# Designing a minibinder against an EthD family reductase

A tryptophan sits on a short helix of this EthD family reductase from Actinomycetes, offering a broad ring for a partner to lean on and an NH group for hydrogen bonding. Beside it lie a strand and a helical stretch bearing phenylalanines and acidic residues. This surface is the site addressed by a 69-residue helical minibinder.

Target sequence: MYTIVILTRPMAGMGREDFLEHYRTTHYDLATKIPGLLYYQQAEVAHGAEGWGVGDEAFPTHVGLSTYTFASREDAEAGFASAEGVAVDADTGTFMDWPSVLFAPATVIQSFGSPV

Starting binder sequence: DDDDDADANEIAGSAVELRMKATRYLRKLQSGKRDPGIPRVRRRIRNLASQAKRFGLKSLAAALLAFLQ

All structures and binding effects described here come from computation, not experiment. Each variant is made from the working design, the best one up to that point, and compared with it.

In the starting model, binder helix 1 runs from E77 and A81 of the target, across F80 and F103, to W98 and P99. Binder helix 3 and the loop before it meet target D89 and W98.

## Helix 3 against the tryptophan

The first mutation is S59Y. Binder S59, near the start of helix 3, hydrogen-bonds to target W98 and to the backbone of target D89. The variant is predicted to bind more weakly. It has no dependable placement on the target, probably because tyrosine carries its hydroxyl too far out to replace that of serine.

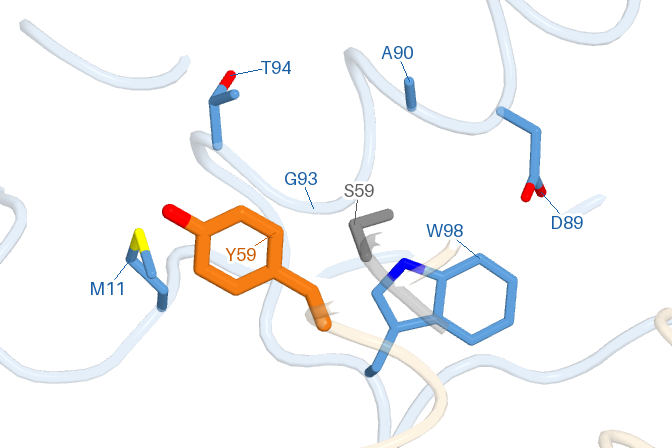
S59Y near target D89, G93 and W98, with the old side chain in gray, the new one in orange and target residues in blue. The close-ups each come from a single predicted structure, whose polar contacts are dashed; the discussion ignores those that don't recur across predictions.

A63V enlarges a helix 3 alanine that rests against target W98. This mutation is predicted to be harmful, and the model becomes unsure where the binder sits. A branched side chain may hold the helix too far from the ring.

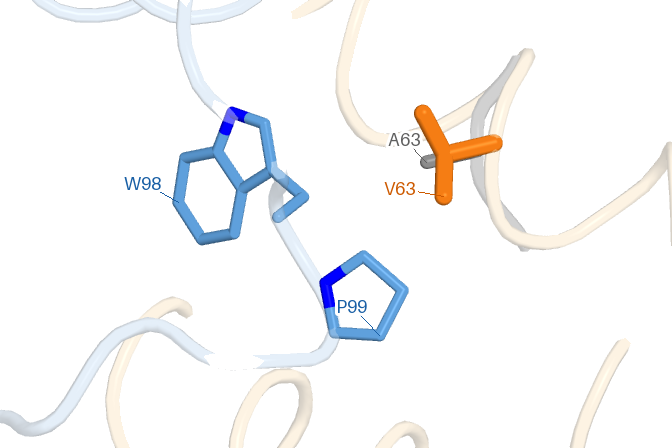
A63V beside target W98 and P99.

S59D puts a carboxylate in place of the hydroxyl that links the binder to target W98 and the D89 backbone. Weaker binding is predicted, with no reliable arrangement of the complex. Aspartate cannot donate a hydrogen bond as serine does, and its charge would lie near that of D89.

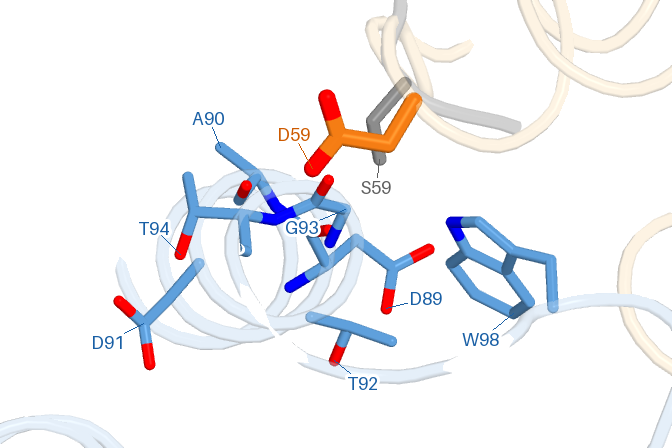
S59D, laid onto the earlier design's pose, near target D89, G93 and W98.

## Around the aspartate and the phenylalanines

In helix 1, binder R19 lies against target F80 and F103 and forms a salt bridge with D89. Its replacement, R19M, is predicted to bind more tightly and becomes the working design. M19 retains only the F80 contact, so the contacts alone do not explain the gain. A nonpolar side chain may suit this aromatic patch better than a partly buried charge.

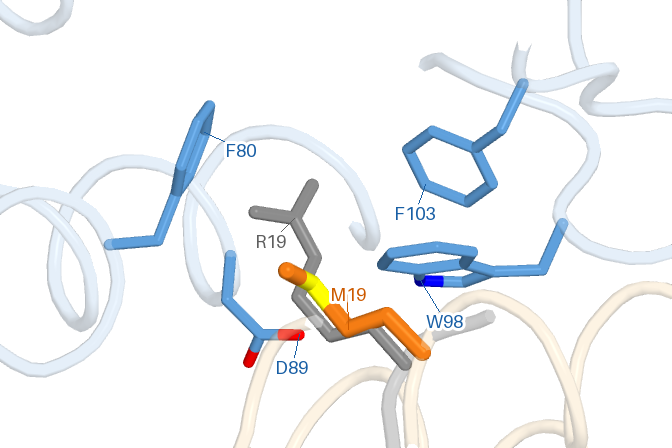
R19M among target F80, D89, W98 and F103.

L60F alters a helix 3 leucine whose side chain touches target W98 and whose backbone hydrogen-bonds to D89. The prediction is for weaker binding. No trustworthy binding mode emerges, which suggests that a rigid ring fits poorly in the leucine's space.

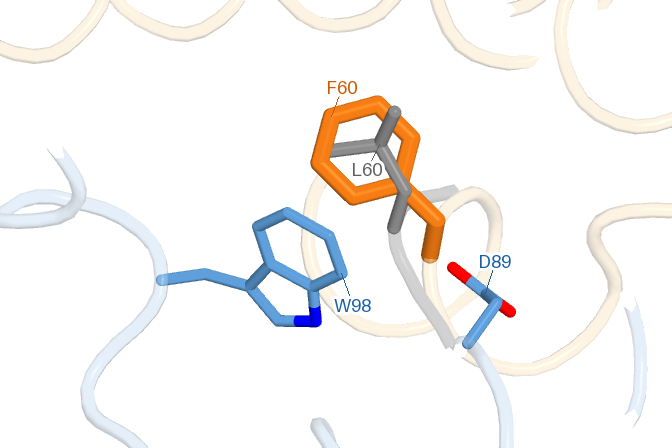
L60F, laid onto the earlier design's pose, with target D89 and W98.

## The edges of the site

A15I/F67M changes opposite ends of the interface, where binder A15 touches target A81 and binder F67 covers target P99. Together the mutations are predicted to be harmful. I15 keeps A81, reaches F80 and makes a backbone hydrogen bond to E77, but M67 only grazes P99 and binder M19 loses F80. Those losses may outweigh the gains, though neither mutation can be blamed individually.

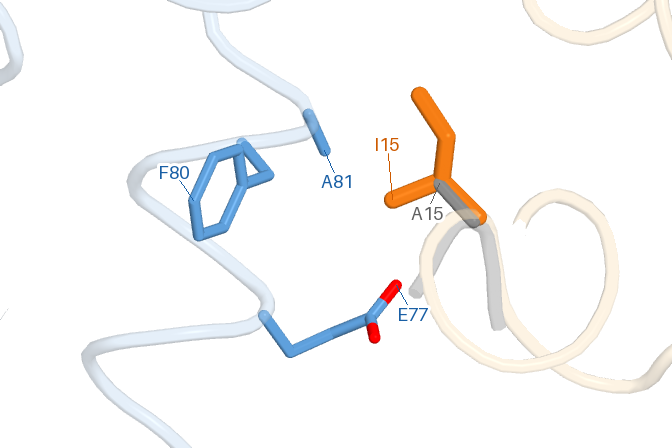
A15I with target E77, F80 and A81.

Binder S14, in the loop before helix 1, touches and hydrogen-bonds to target E77. S14N is predicted to be harmless, leaving binding about the same, and is not carried forward. Asparagine makes the same contacts, so either small, neutral hydrogen-bond donor seems adequate.

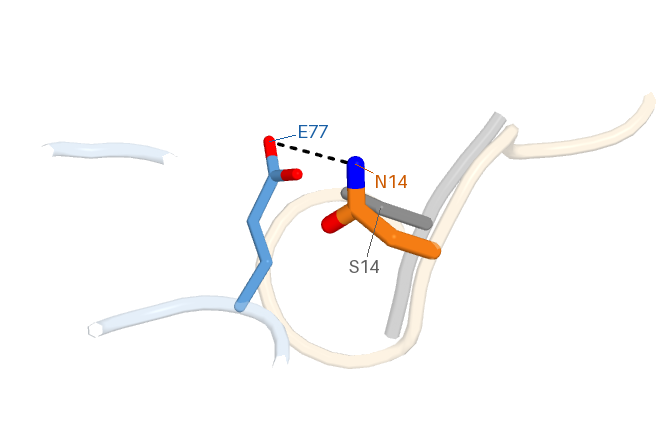
S14N next to target E77.

S59D is now made on the design containing M19. Here binder S59 touches target D89 and A90 and hydrogen-bonds to W98 and the backbones of D89 and G93. The variant is predicted to bind far more weakly. Its position is again uncertain, consistent with a carboxylate disrupting a network built around a hydroxyl.

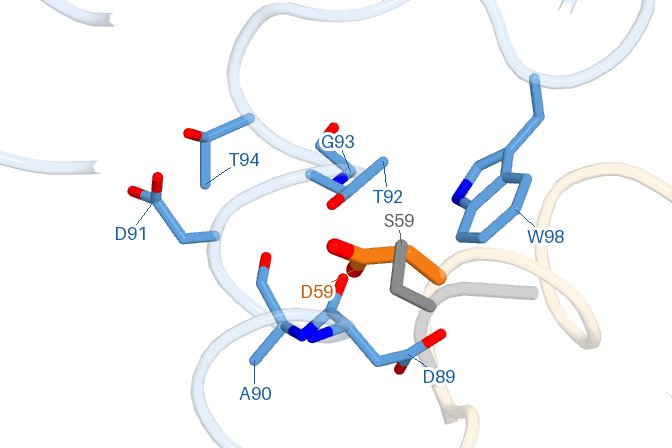
S59D on the M19 design, laid onto the earlier pose, near target D89, A90, G93 and W98.

F67L replaces the ring that lies on target P99 near the end of binder helix 3. On its own, this mutation is predicted to be harmful. L67 makes no lasting contact with the target. Methionine also largely lost P99, so the flat aromatic face, a common partner for proline, probably matters.

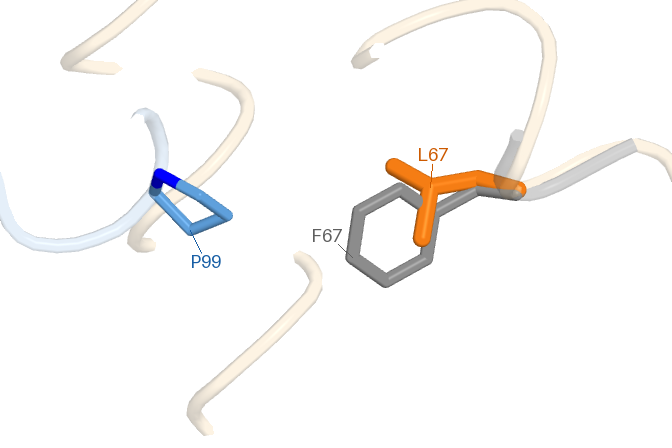
F67L near target P99.

## The turn into helix 3

L57M/A63L combines a mutation in the binder loop, where L57 touches target D89, with one at A63, which faces target W98. Much weaker binding is predicted, and the binder finds no settled position. Crowding at 63 would agree with the valine result, but this variant does not separate the two mutations.

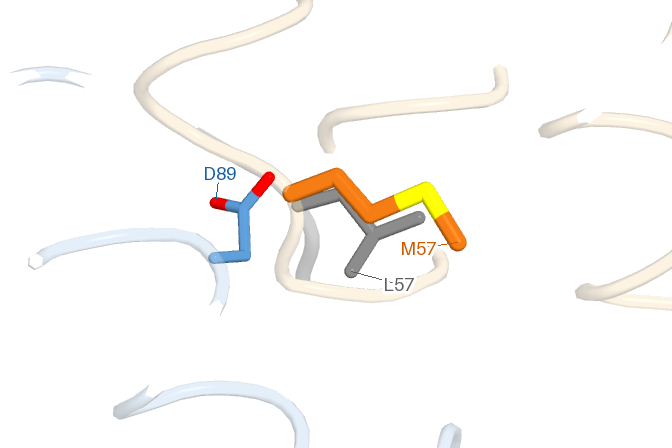
L57M, laid onto the earlier design's pose, beside target D89.

Binder G56, in the same loop, only brushes target V86 and D89. G56W is predicted to be very harmful. The complex cannot be modelled with confidence, perhaps because the loop has no room for a large side chain or needs a backbone shape that favors glycine.

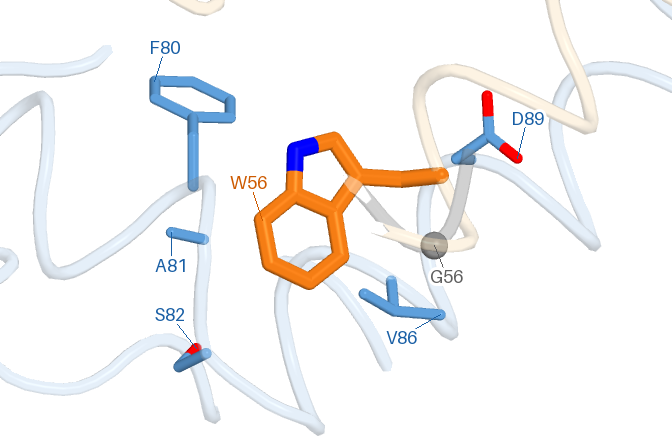
G56W, laid onto the earlier design's pose, near target F80, V86 and D89.

G56P places a backbone-constraining residue at the same point of light contact with target V86 and D89. This variant too is predicted to bind far more weakly, without a well-defined placement. Since two very different replacements fare alike, glycine's value probably lies in letting the loop turn close to the target.

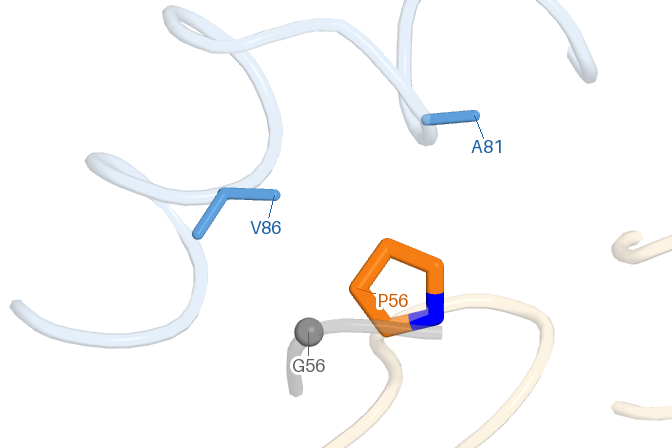
G56P near target A81 and V86.

L60N swaps the binder leucine on target W98 for a polar residue of similar size. The model predicts much weaker binding and gives no reliable docking. An amide would be a poor substitute for hydrocarbon against the ring.

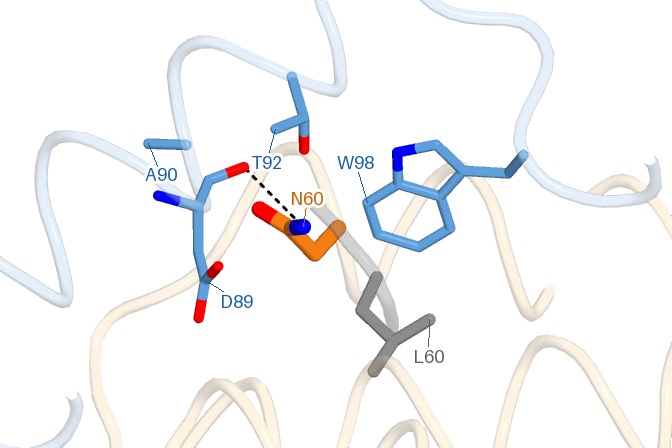
L60N with target D89, A90, T92 and W98.

With L60I, the side chain facing target W98 keeps its size and nonpolar character but branches nearer the backbone. The mutation is predicted to be harmful, and the binder's position is again in doubt. Taken with phenylalanine and asparagine, this suggests that the site needs leucine's shape as well as its hydrophobicity.

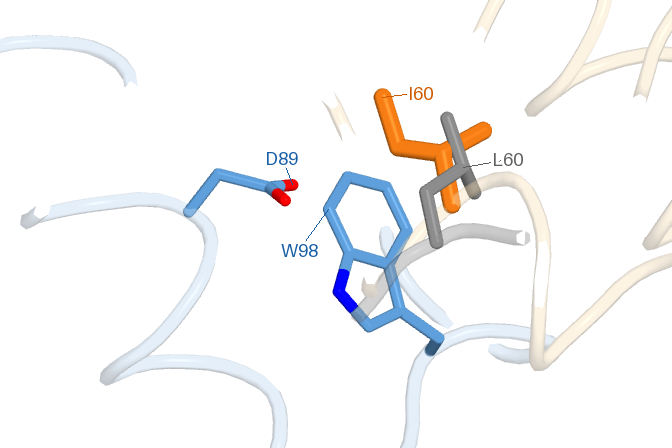
L60I with target D89 and W98.

## Along helix 1 and its flanking contacts

S14K/K58E alters binder S14, the hydrogen-bond partner of target E77, and binder K58, whose backbone bonds to target D89. The pair is predicted to bind more weakly, with no clear binding mode. Lysine may be too long for the serine's role, or glutamate may be repelled by D89; the variant cannot distinguish these explanations.

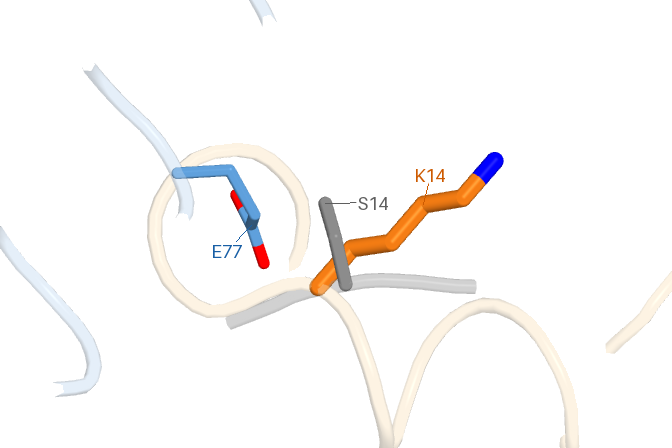
S14K near target E77.

A15P changes the alanine that touches target A81 at the start of binder helix 1. It is predicted to be helpful and joins the working design. P15 contacts both E77 and A81. Neighboring V16 gains target I4 and F103 and a backbone hydrogen bond to E77, while binder M19 loses F80. Proline is well suited to the first turn of a helix and may seat this end more snugly.

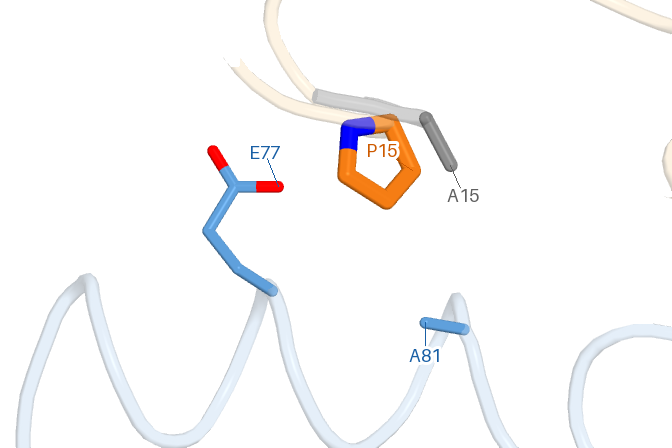
A15P with target E77 and A81.

Q30R/L57M follows. Binder Q30, further along helix 1, hydrogen-bonds to target D97 and touches P99, while binder L57 rests on target D89. Tighter binding is predicted, and both mutations are carried forward. R30 forms a salt bridge with D97 and keeps P99, and M57 stays against D89. Binder S59 gains a hydrogen bond to D89 but loses A90, and binder T23 loses F103. The charge pair is a plausible contributor, although neither mutation is tested alone. Because M57 is accommodated here, A63L becomes the likelier cause of the earlier loss with L57M/A63L.

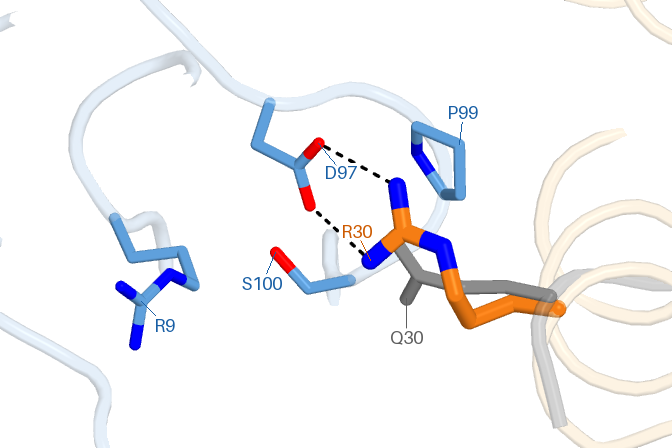
Q30R near target D97 and P99.

V16I/L26M modifies two nonpolar residues of binder helix 1. V16 touches target I4, E77 and F103, and L26 lies against target W98 and P99. The pair is predicted to be harmless, with no clear gain, so the working design stands. I16 additionally reaches target Y2, A76 and F80, and M26 keeps the leucine's partners. Binder M19 regains F80, while P15 loses A81. A wider set of contacts need not mean tighter predicted binding.

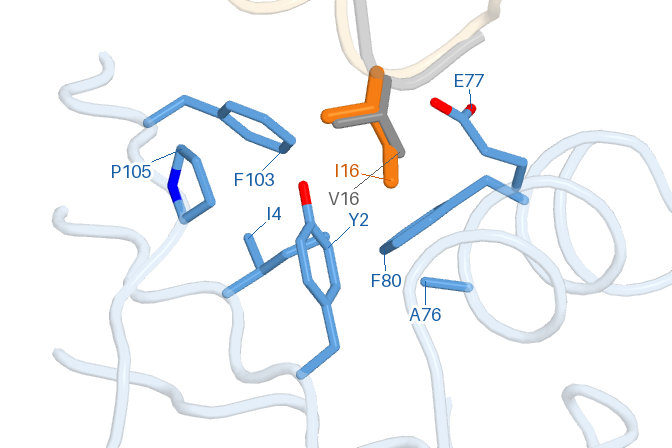
V16I among target Y2, I4, A76, E77, F80 and F103.

## The resulting design

The best design carries A15P/R19M/Q30R/L57M. It is predicted to bind far more tightly than the starting binder, and its interface is modelled with confidence.

Final binder sequence: DDDDDADANEIAGSPVELMMKATRYLRKLRSGKRDPGIPRVRRRIRNLASQAKRFGMKSLAAALLAFLQ

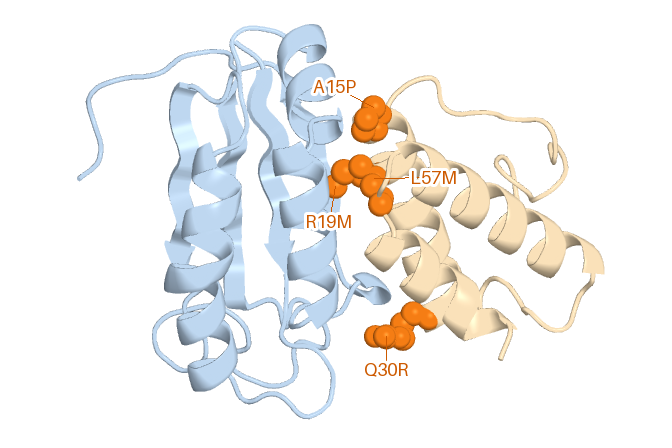
The final complex, with the target in pale blue, the binder in pale orange and the side chains that differ from the start as orange spheres.

## What the target wants from a binder

The predictions favor a close nonpolar fit around target W98 and P99: leucine at binder position 60, a small alanine at 63, an aromatic ring at 67 and leucine or methionine at 26. At target D89 they favor glycine at 56 to shape the turn, leucine or methionine at 57, backbone hydrogen bonds from 58 to 60, and serine at 59, which also bonds to W98.

Along helix 1, they favor a small neutral donor at 14 for target E77, proline at 15, valine or isoleucine at 16, and methionine over arginine at 19, near target F80 and F103. Arginine at 30, paired with target D97, is favored in combination with M57. Binder M20, T23 and R27 contact the target's stretch from V101 to P105, but their preferences are untested.

The changes to avoid, according to the predictions, are bulk or negative charge at 59, larger residues at 63, altered shape or polarity at 60, loss of the ring at 67, and tryptophan or proline at 56.